# Designing a minibinder for a VOC domain-containing protein

The target is a VOC domain-containing protein: METQPPMGGLTPHLTIIDGRAAEAIDFYGRAFGATVQNRVPGQDGKRLLHAHLTVNNAALMLNDDFPEYRGGNPEGAPAGVTLHLEVDDADTWFERAVAAGAEVAMPIGDQFWGARYGQVRDPFGYRWSIGGPLKK

The starting minibinder is: QKFFLSPEDRRWFFYFIMRILYYAREFLKSKSKTPEQIKAVSEFVDELYDVVEEDRKTGGDDPLFKALYEAFEEIKKLLQ

Here is the predicted structure of the unmutated complex.
């Protein structure tokens, strides 16, 4: 009997601090058109143990931080990573993210490598890059 | 019959639980623990156990169940 392969590719798995995972799902829906495929709520009625989103046809996983399993030490702020979205209209995606509440990290513009490109930081501390074809 | 988790989400969620149990074990082995911290870990581990049990009882079947139950038992021994 042939077994199914494990999940392929690279799948981001974000930890959202301060109990804000449900807020993050709403933000990603408004900013990036994310849809919820599944979620598992925690027993405290606020935090999520698991959430599976689709963003730009790719899987994005996230959960709330649960410092209690580490003795109460919260997760640190995210650093040293940028999540890239390659899209058909970078300006529309960039502007929608900012309207949803993201901060501009690098203004959208034409880049020397032939892409329309910009970066934002979301309200949860994650950095996103948004790129697409140059406008004509 | 209704399943608690899809097979795909079960795999992702069980890997997440295994990671948590690994760090919970390491915390419980550490020297600097208060009764309040131990209680908080115990309660959260019990919550995870309940979710895994609910998934199994509603028809879940995954090779990771054995590893999960072994990890839960290891933590139970550490909690005294």

Every structure and binding outcome here is a computed prediction, with nothing measured in the lab.

1. Does p.Phe16Trp, in the binder's first helix, undermine what the starting design already does well? No, predicted binding improves, and this variant becomes the working design. Phe16 lies against target Leu49 and Asn63. Tryptophan keeps those contacts, reaches target His13 and Phe66, and hydrogen-bonds to Asn63. Its larger ring and NH donor probably suit this partly polar site. Binder Asp50 also gains a hydrogen bond to target Gln43.

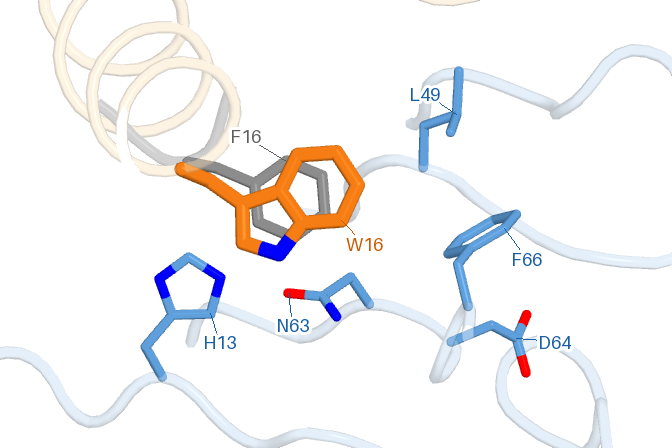
The p.Phe16Trp change, with the old side chain in gray, the new one in orange, and target His13, Leu49, Asn63, Asp64 and Phe66 in blue. Each close-up shows one of several predicted models, with close polar atoms joined by dashes; some don't hold up in repeat predictions, and the text doesn't count them.

2. If we swap in p.Trp16Asn and p.Phe27Gln, both in the first helix, does the binder hold on any differently? Yes, its predicted hold is far weaker, with no reliable bound structure. In the working design, Trp16 spans target His13, Leu49, Asn63 and Phe66, while Phe27 rests on target Arg70 and Gly71. Smaller amides probably cannot replace that aromatic surface, though the effects cannot be separated.

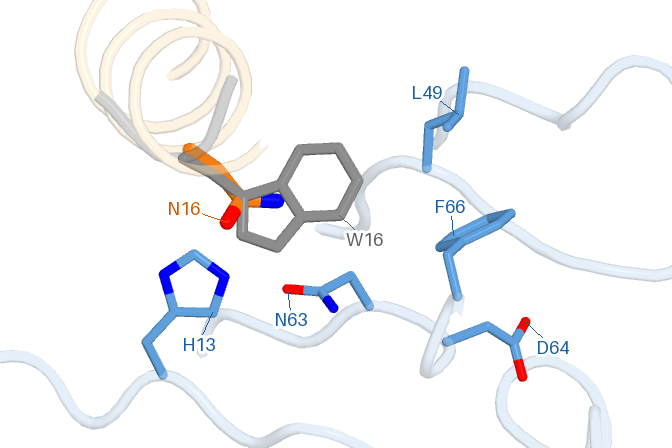
The p.Trp16Asn change beside target His13, Leu49, Asn63, Asp64 and Phe66.

3. Were the binder to carry p.Val41Arg in its second helix, how would it fare? Far worse than the working design, the prediction says. Val41 sits against target Tyr69, whereas the variant cannot be placed with confidence. A long, charged side chain plausibly fits poorly where a compact, nonpolar one meets the tyrosine.

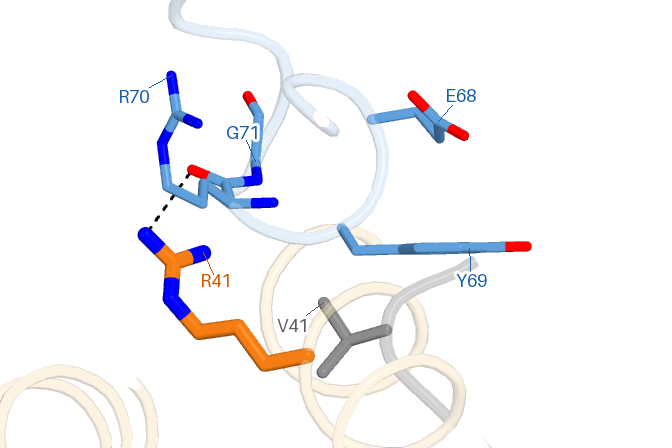
The p.Val41Arg change near target Glu68, Tyr69, Arg70 and Gly71.

4. What verdict would you give p.Ile20Val, in the first helix? Favourable: predicted binding goes up, and the change joins the working design. Both side chains touch target Tyr69, and binder Trp12 now also reaches target Ala59. Trimming a methyl group may let the helix settle more comfortably, but the contacts offer no clear explanation.

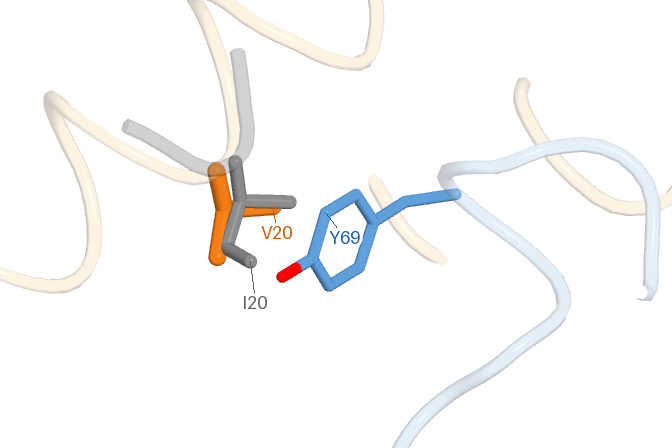
The p.Ile20Val change next to target Tyr69.

5. What does p.Asp61Lys, in a binder loop, do to binding? Nothing notable: predicted binding holds steady, and the working design keeps Asp61. Neither residue makes lasting contact with the target, which probably explains why charge reversal is tolerated. Binder Trp12 loses target Ala59 and binder Asp50 loses its hydrogen bond to target Gln43, suggesting that neither interaction is essential.

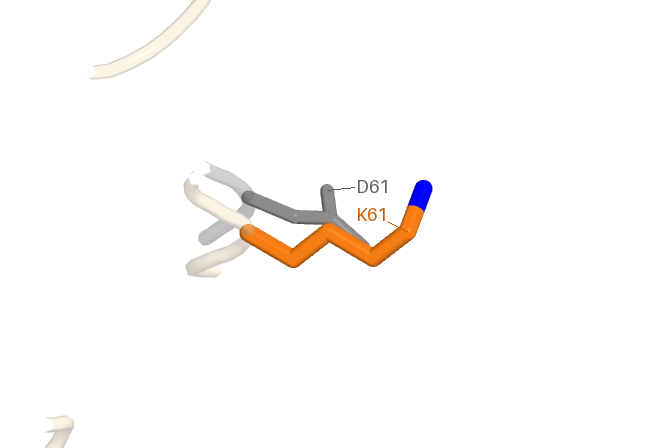
The p.Asp61Lys change, with no target residue close enough to draw.

6. Is binding enhanced by p.Leu48Trp, in the second helix? No, it is predicted to fall sharply. Binder Leu48 meets Leu49 on a target strand, a pairing of aliphatic side chains. Tryptophan yields no dependable arrangement of the complex, perhaps because its rigid double ring needs more room than this spot allows.

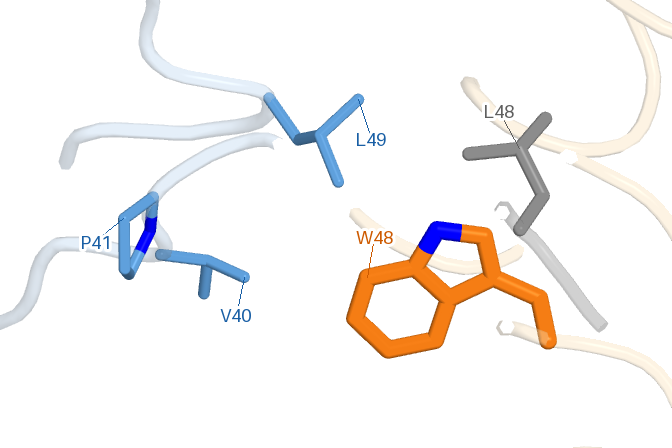
The p.Leu48Trp change beside target Val40, Pro41 and Leu49.

7. Do p.Phe4Thr, in a loop, and p.Phe13Tyr, in the first helix, undermine the working design? Yes, modelled binding is far worse. Binder position 4 only grazes target Asn38 either way, and Tyr13 retains the phenylalanine's contacts with target Val40, Leu49 and His50. Binder Phe3 and Leu5 gain target Arg39 and Asn38, respectively, while Trp12 loses target Ala59. Burying the new hydroxyl could be costly, but the contacts do not explain the drop, and neither change is tested alone.

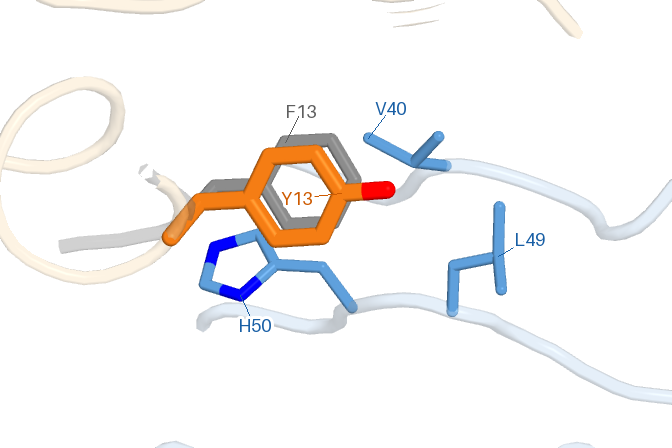
The p.Phe13Tyr change against target Val40, Leu49 and His50.

8. If we put p.Asp9Phe into the first helix, does the binder's grip differ? Yes, it is predicted to loosen. Phenylalanine still touches target Asn38 and His52, but cannot make the aspartate's hydrogen bonds to target His50 and His52. Binder Trp12 also loses target Ala59. Nonpolar bulk seems a poor substitute for a polar partner to these histidines.

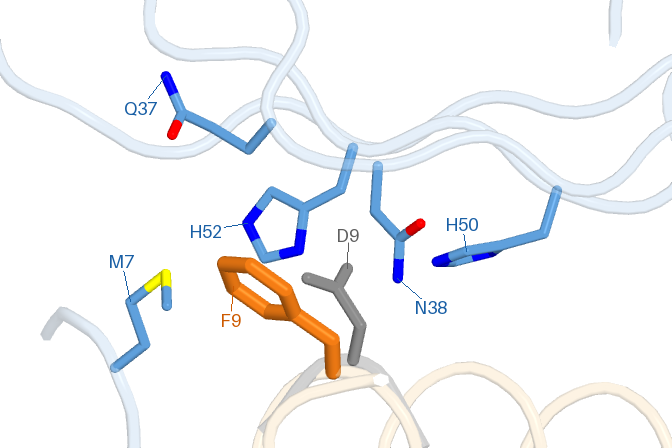
The p.Asp9Phe change among target Met7, Gln37, Asn38, His50 and His52.

9. Were the binder to carry p.Val20Leu in its first helix and p.Glu47Gly in its second, how would it compare? It is expected to bind far worse, and no trustworthy complex emerges. In the working design, Val20 touches target Tyr69, while Glu47 lies along target loop residues Gly42 and Gln43, hydrogen-bonding to the latter's backbone. Glycine removes that side chain and may loosen the helix, and leucine may crowd the tyrosine. Either could be responsible.

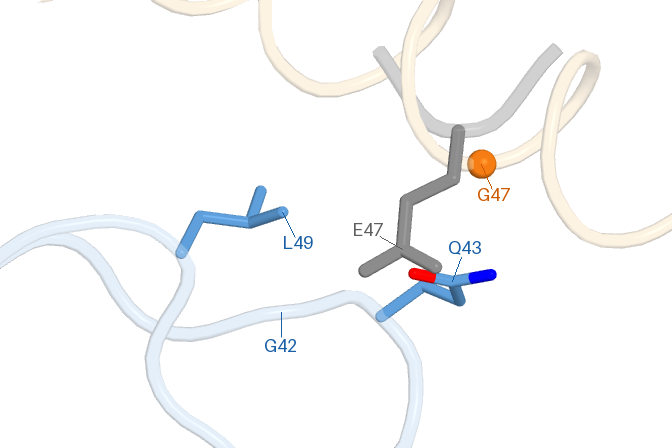
The p.Glu47Gly change near target Gly42, Gln43 and Leu49.

10. What is your verdict on the loop change p.Phe4Leu? Neutral: computed binding is flat, so Phe4 stays. Phenylalanine only brushes target Asn38, whereas Leu4 makes a backbone hydrogen bond to it. Such a bond needs no particular side chain, and here it brings no evident benefit.

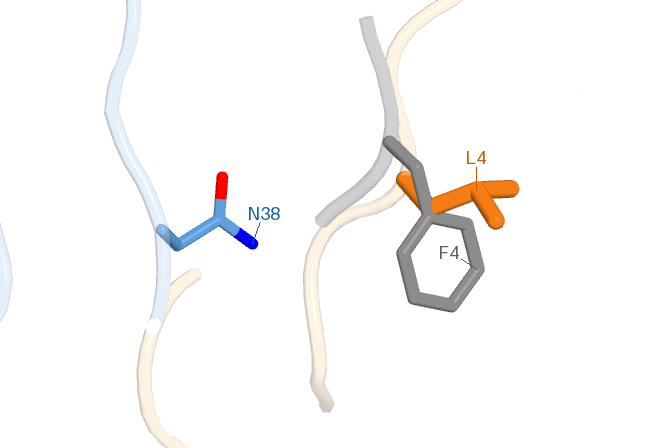
The p.Phe4Leu change beside target Asn38.

11. What does p.Phe13Arg, in the first helix, do to binding? It greatly weakens predicted binding, leaving the binder's placement uncertain. Phe13 covers Val40, Leu49 and His50 on the target's strands. This largely nonpolar patch probably offers little compensation for stripping water from a charged arginine.

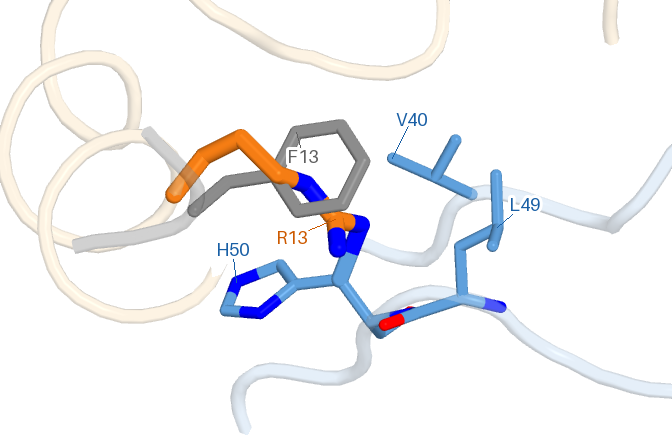
The p.Phe13Arg change with target Val40, Leu49 and His50.

12. Is binding enhanced by pairing p.Trp16Phe in the first helix with p.Ala40Gly in the second? No, it is predicted to diminish. Phe16 still touches target Asn63, but gives up the hydrogen bond and the contacts with target His13, Leu49 and Phe66. Binder position 40 scarcely reaches target Glu68 in either form, and Trp12 loses target Ala59. The result agrees with the earlier advantage of tryptophan, although glycine may also destabilize its helix.

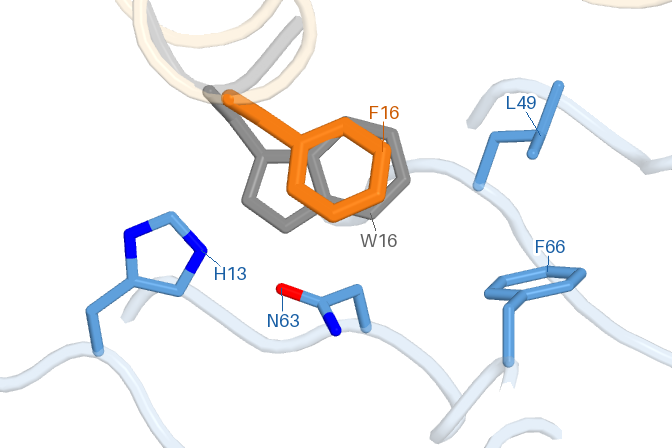
The p.Trp16Phe change beside target His13, Leu49, Asn63 and Phe66.

13. Does p.Asp9Asn, in the first helix, undermine the working design? Yes, predicted binding declines. Asparagine keeps the contacts with target Asn38 and His52 and the hydrogen bonds to His50 and His52, while binder Trp12 loses the apparently dispensable contact with target Ala59. The contacts therefore explain little. Aspartate's negative charge may strengthen its bonds to the histidines, which would fit the phenylalanine result too.

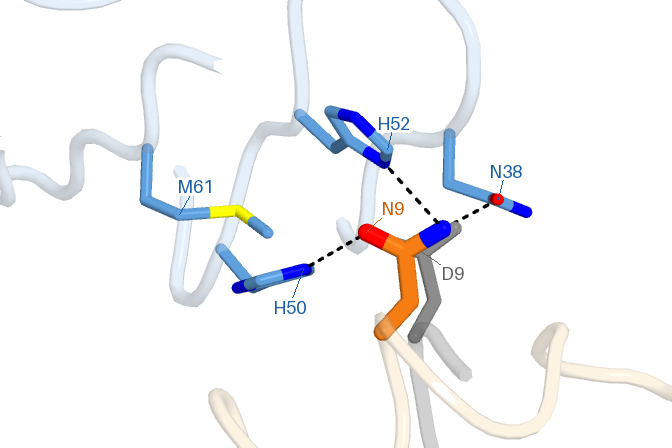
The p.Asp9Asn change among target Asn38, His50, His52 and Met61.

14. If we swap in p.Phe4Ser in the loop and p.Phe44Arg in the second helix, does the binder hold on differently? Yes, its modelled hold weakens. Ser4 loses the faint touch on target Asn38. Arg44 keeps target Glu68 and Tyr69 but gives up the nonpolar Leu49 and Phe66. The binder shifts, bringing its Asp9, Trp12 and Trp16 against target Val40, His50 and Tyr69, respectively, and Asp9 loses its histidine hydrogen bonds. Phe44 may help fix the binder's orientation, though this variant does not isolate it.

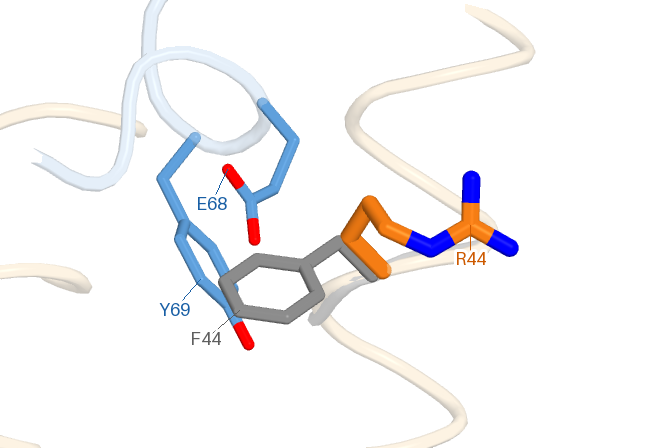
The p.Phe44Arg change near target Glu68 and Tyr69, with the old binder superimposed on the new pose.

15. Were the second helix to carry p.Leu48Phe, how would the binder fare? Far worse than the working design, by prediction. Leu48 nestles against target Leu49, but with phenylalanine no convincing bound structure appears. As with tryptophan, being hydrophobic seems insufficient, and the shape of a rigid ring may be the problem.

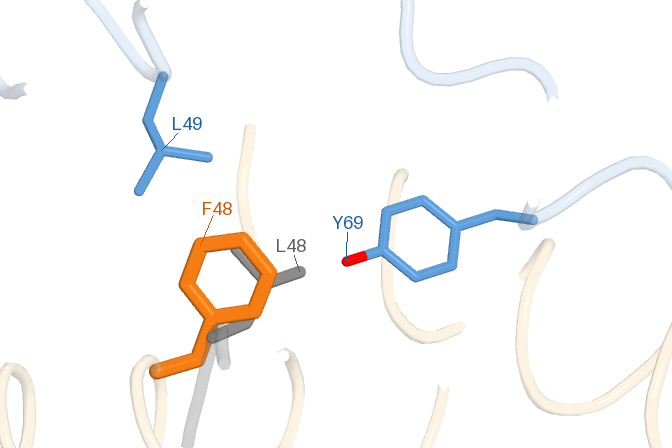
The p.Leu48Phe change beside target Leu49 and Tyr69.

16. What verdict would you give p.Phe13Tyr with p.Leu48Ala? Strongly unfavourable: predicted binding plunges, and the binder has no well-defined placement. Phe13 and Leu48 approach target Leu49 from the first and second helices. Adding a hydroxyl to one and shortening the other may spoil that shared nonpolar seat, but their separate costs are unknown.

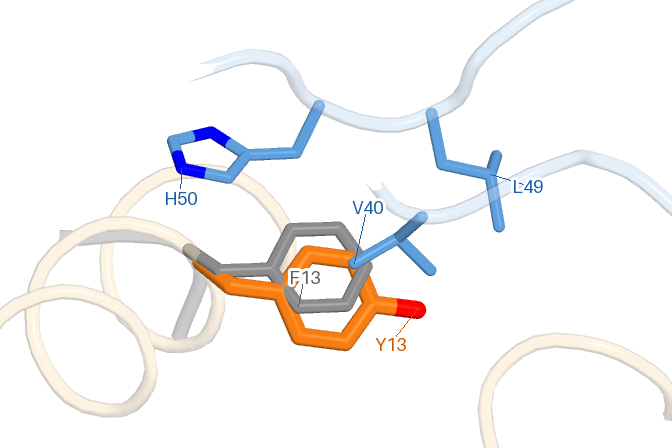
The p.Phe13Tyr change near target Val40, Leu49 and His50.

17. What do p.Glu8Ile and p.Tyr23Asp, both in the first helix, do to binding? They strengthen predicted binding, and both enter the working design. Glu8 skims target Met7, whereas Ile8 skims target His52. Asp23 touches target Tyr69, as Tyr23 does. Binder Asp9 adds packing against target His50, and binder Asp50 loses its hydrogen bond to target Gln43. An acid near target Arg70 might help, but the contacts do not establish why the pair gains or which change matters.

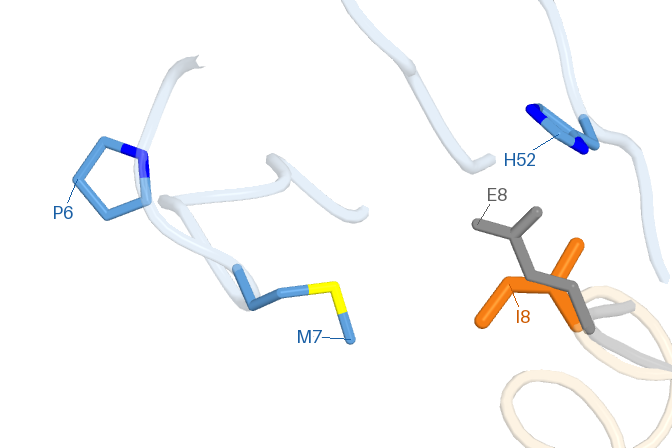
The p.Glu8Ile change near target Pro6, Met7 and His52.

18. Is binding enhanced by p.Leu48Phe in the second helix of this updated working design? No, it is predicted to be greatly diminished. Phe48 keeps target Leu49 and adds Tyr69. Binder Trp16 also reaches that tyrosine, Asp23 meets target Arg70, and binder Arg19 forms a salt bridge with target Glu75. However, binder Phe13 loses target His50, and Trp16 loses its packing against target His13 and Asn63. The ring seems to displace these neighbours, at a cost the new contacts do not repay.

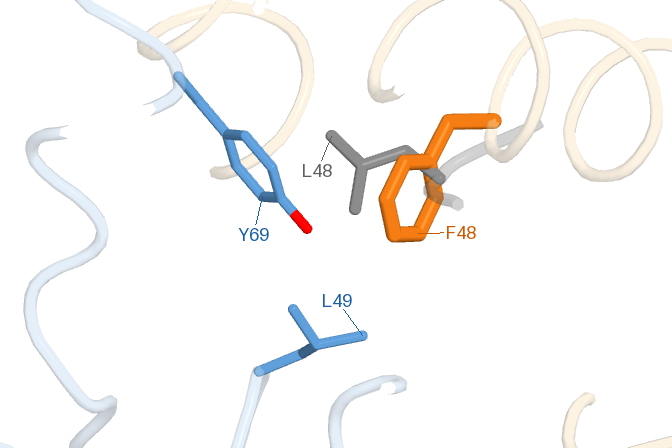
The p.Leu48Phe change with target Leu49 and Tyr69.

The best design overall is variant 17, which carries p.Glu8Ile, p.Phe16Trp, p.Ile20Val and p.Tyr23Asp. Its interface is confidently modelled, and it is predicted to bind far better than the starting design.

Its sequence is: QKFFLSPIDRRWFFYWIMRVLYDAREFLKSKSKTPEQIKAVSEFVDELYDVVEEDRKTGGDDPLFKALYEAFEEIKKLLQ

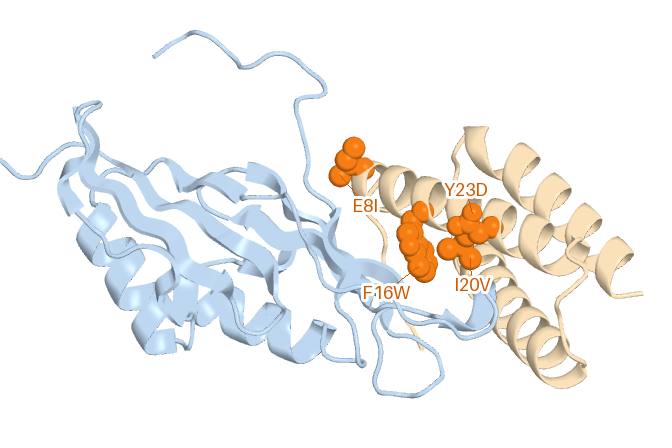
The whole final complex, with the target in pale blue, the binder in pale orange and the side chains that differ from the start as orange spheres.

So what does this target want from a binder? The predictions favour two helices that lay nonpolar side chains around target Leu49 and Tyr69, flanked by hydrogen bonds. On the first helix, they favour negatively charged Asp9 facing target His50 and His52, nonpolar Phe13 over target Val40 and Leu49, and large, hydrogen-bonding Trp16 at target Asn63. Compact Val20 is preferred to isoleucine against target Tyr69, while Ile8 and Asp23 are supported only as a pair. On the second helix, they favour small, nonpolar Val41 and aliphatic Leu48. Aromatic Phe27 and Phe44 and hydrogen-bonding Glu47 look worth keeping, although each is changed only alongside another residue. Binder Trp12 and Gln37 also make contact but remain untested.

The predictions argue against arginine at binder positions 13 and 41, aromatic rings at 48, and removing the charge at 9. Less directly, they also discourage tyrosine at 13. Above all, they favour side chains that fit their site, since extra contacts alone do not ensure better predicted binding.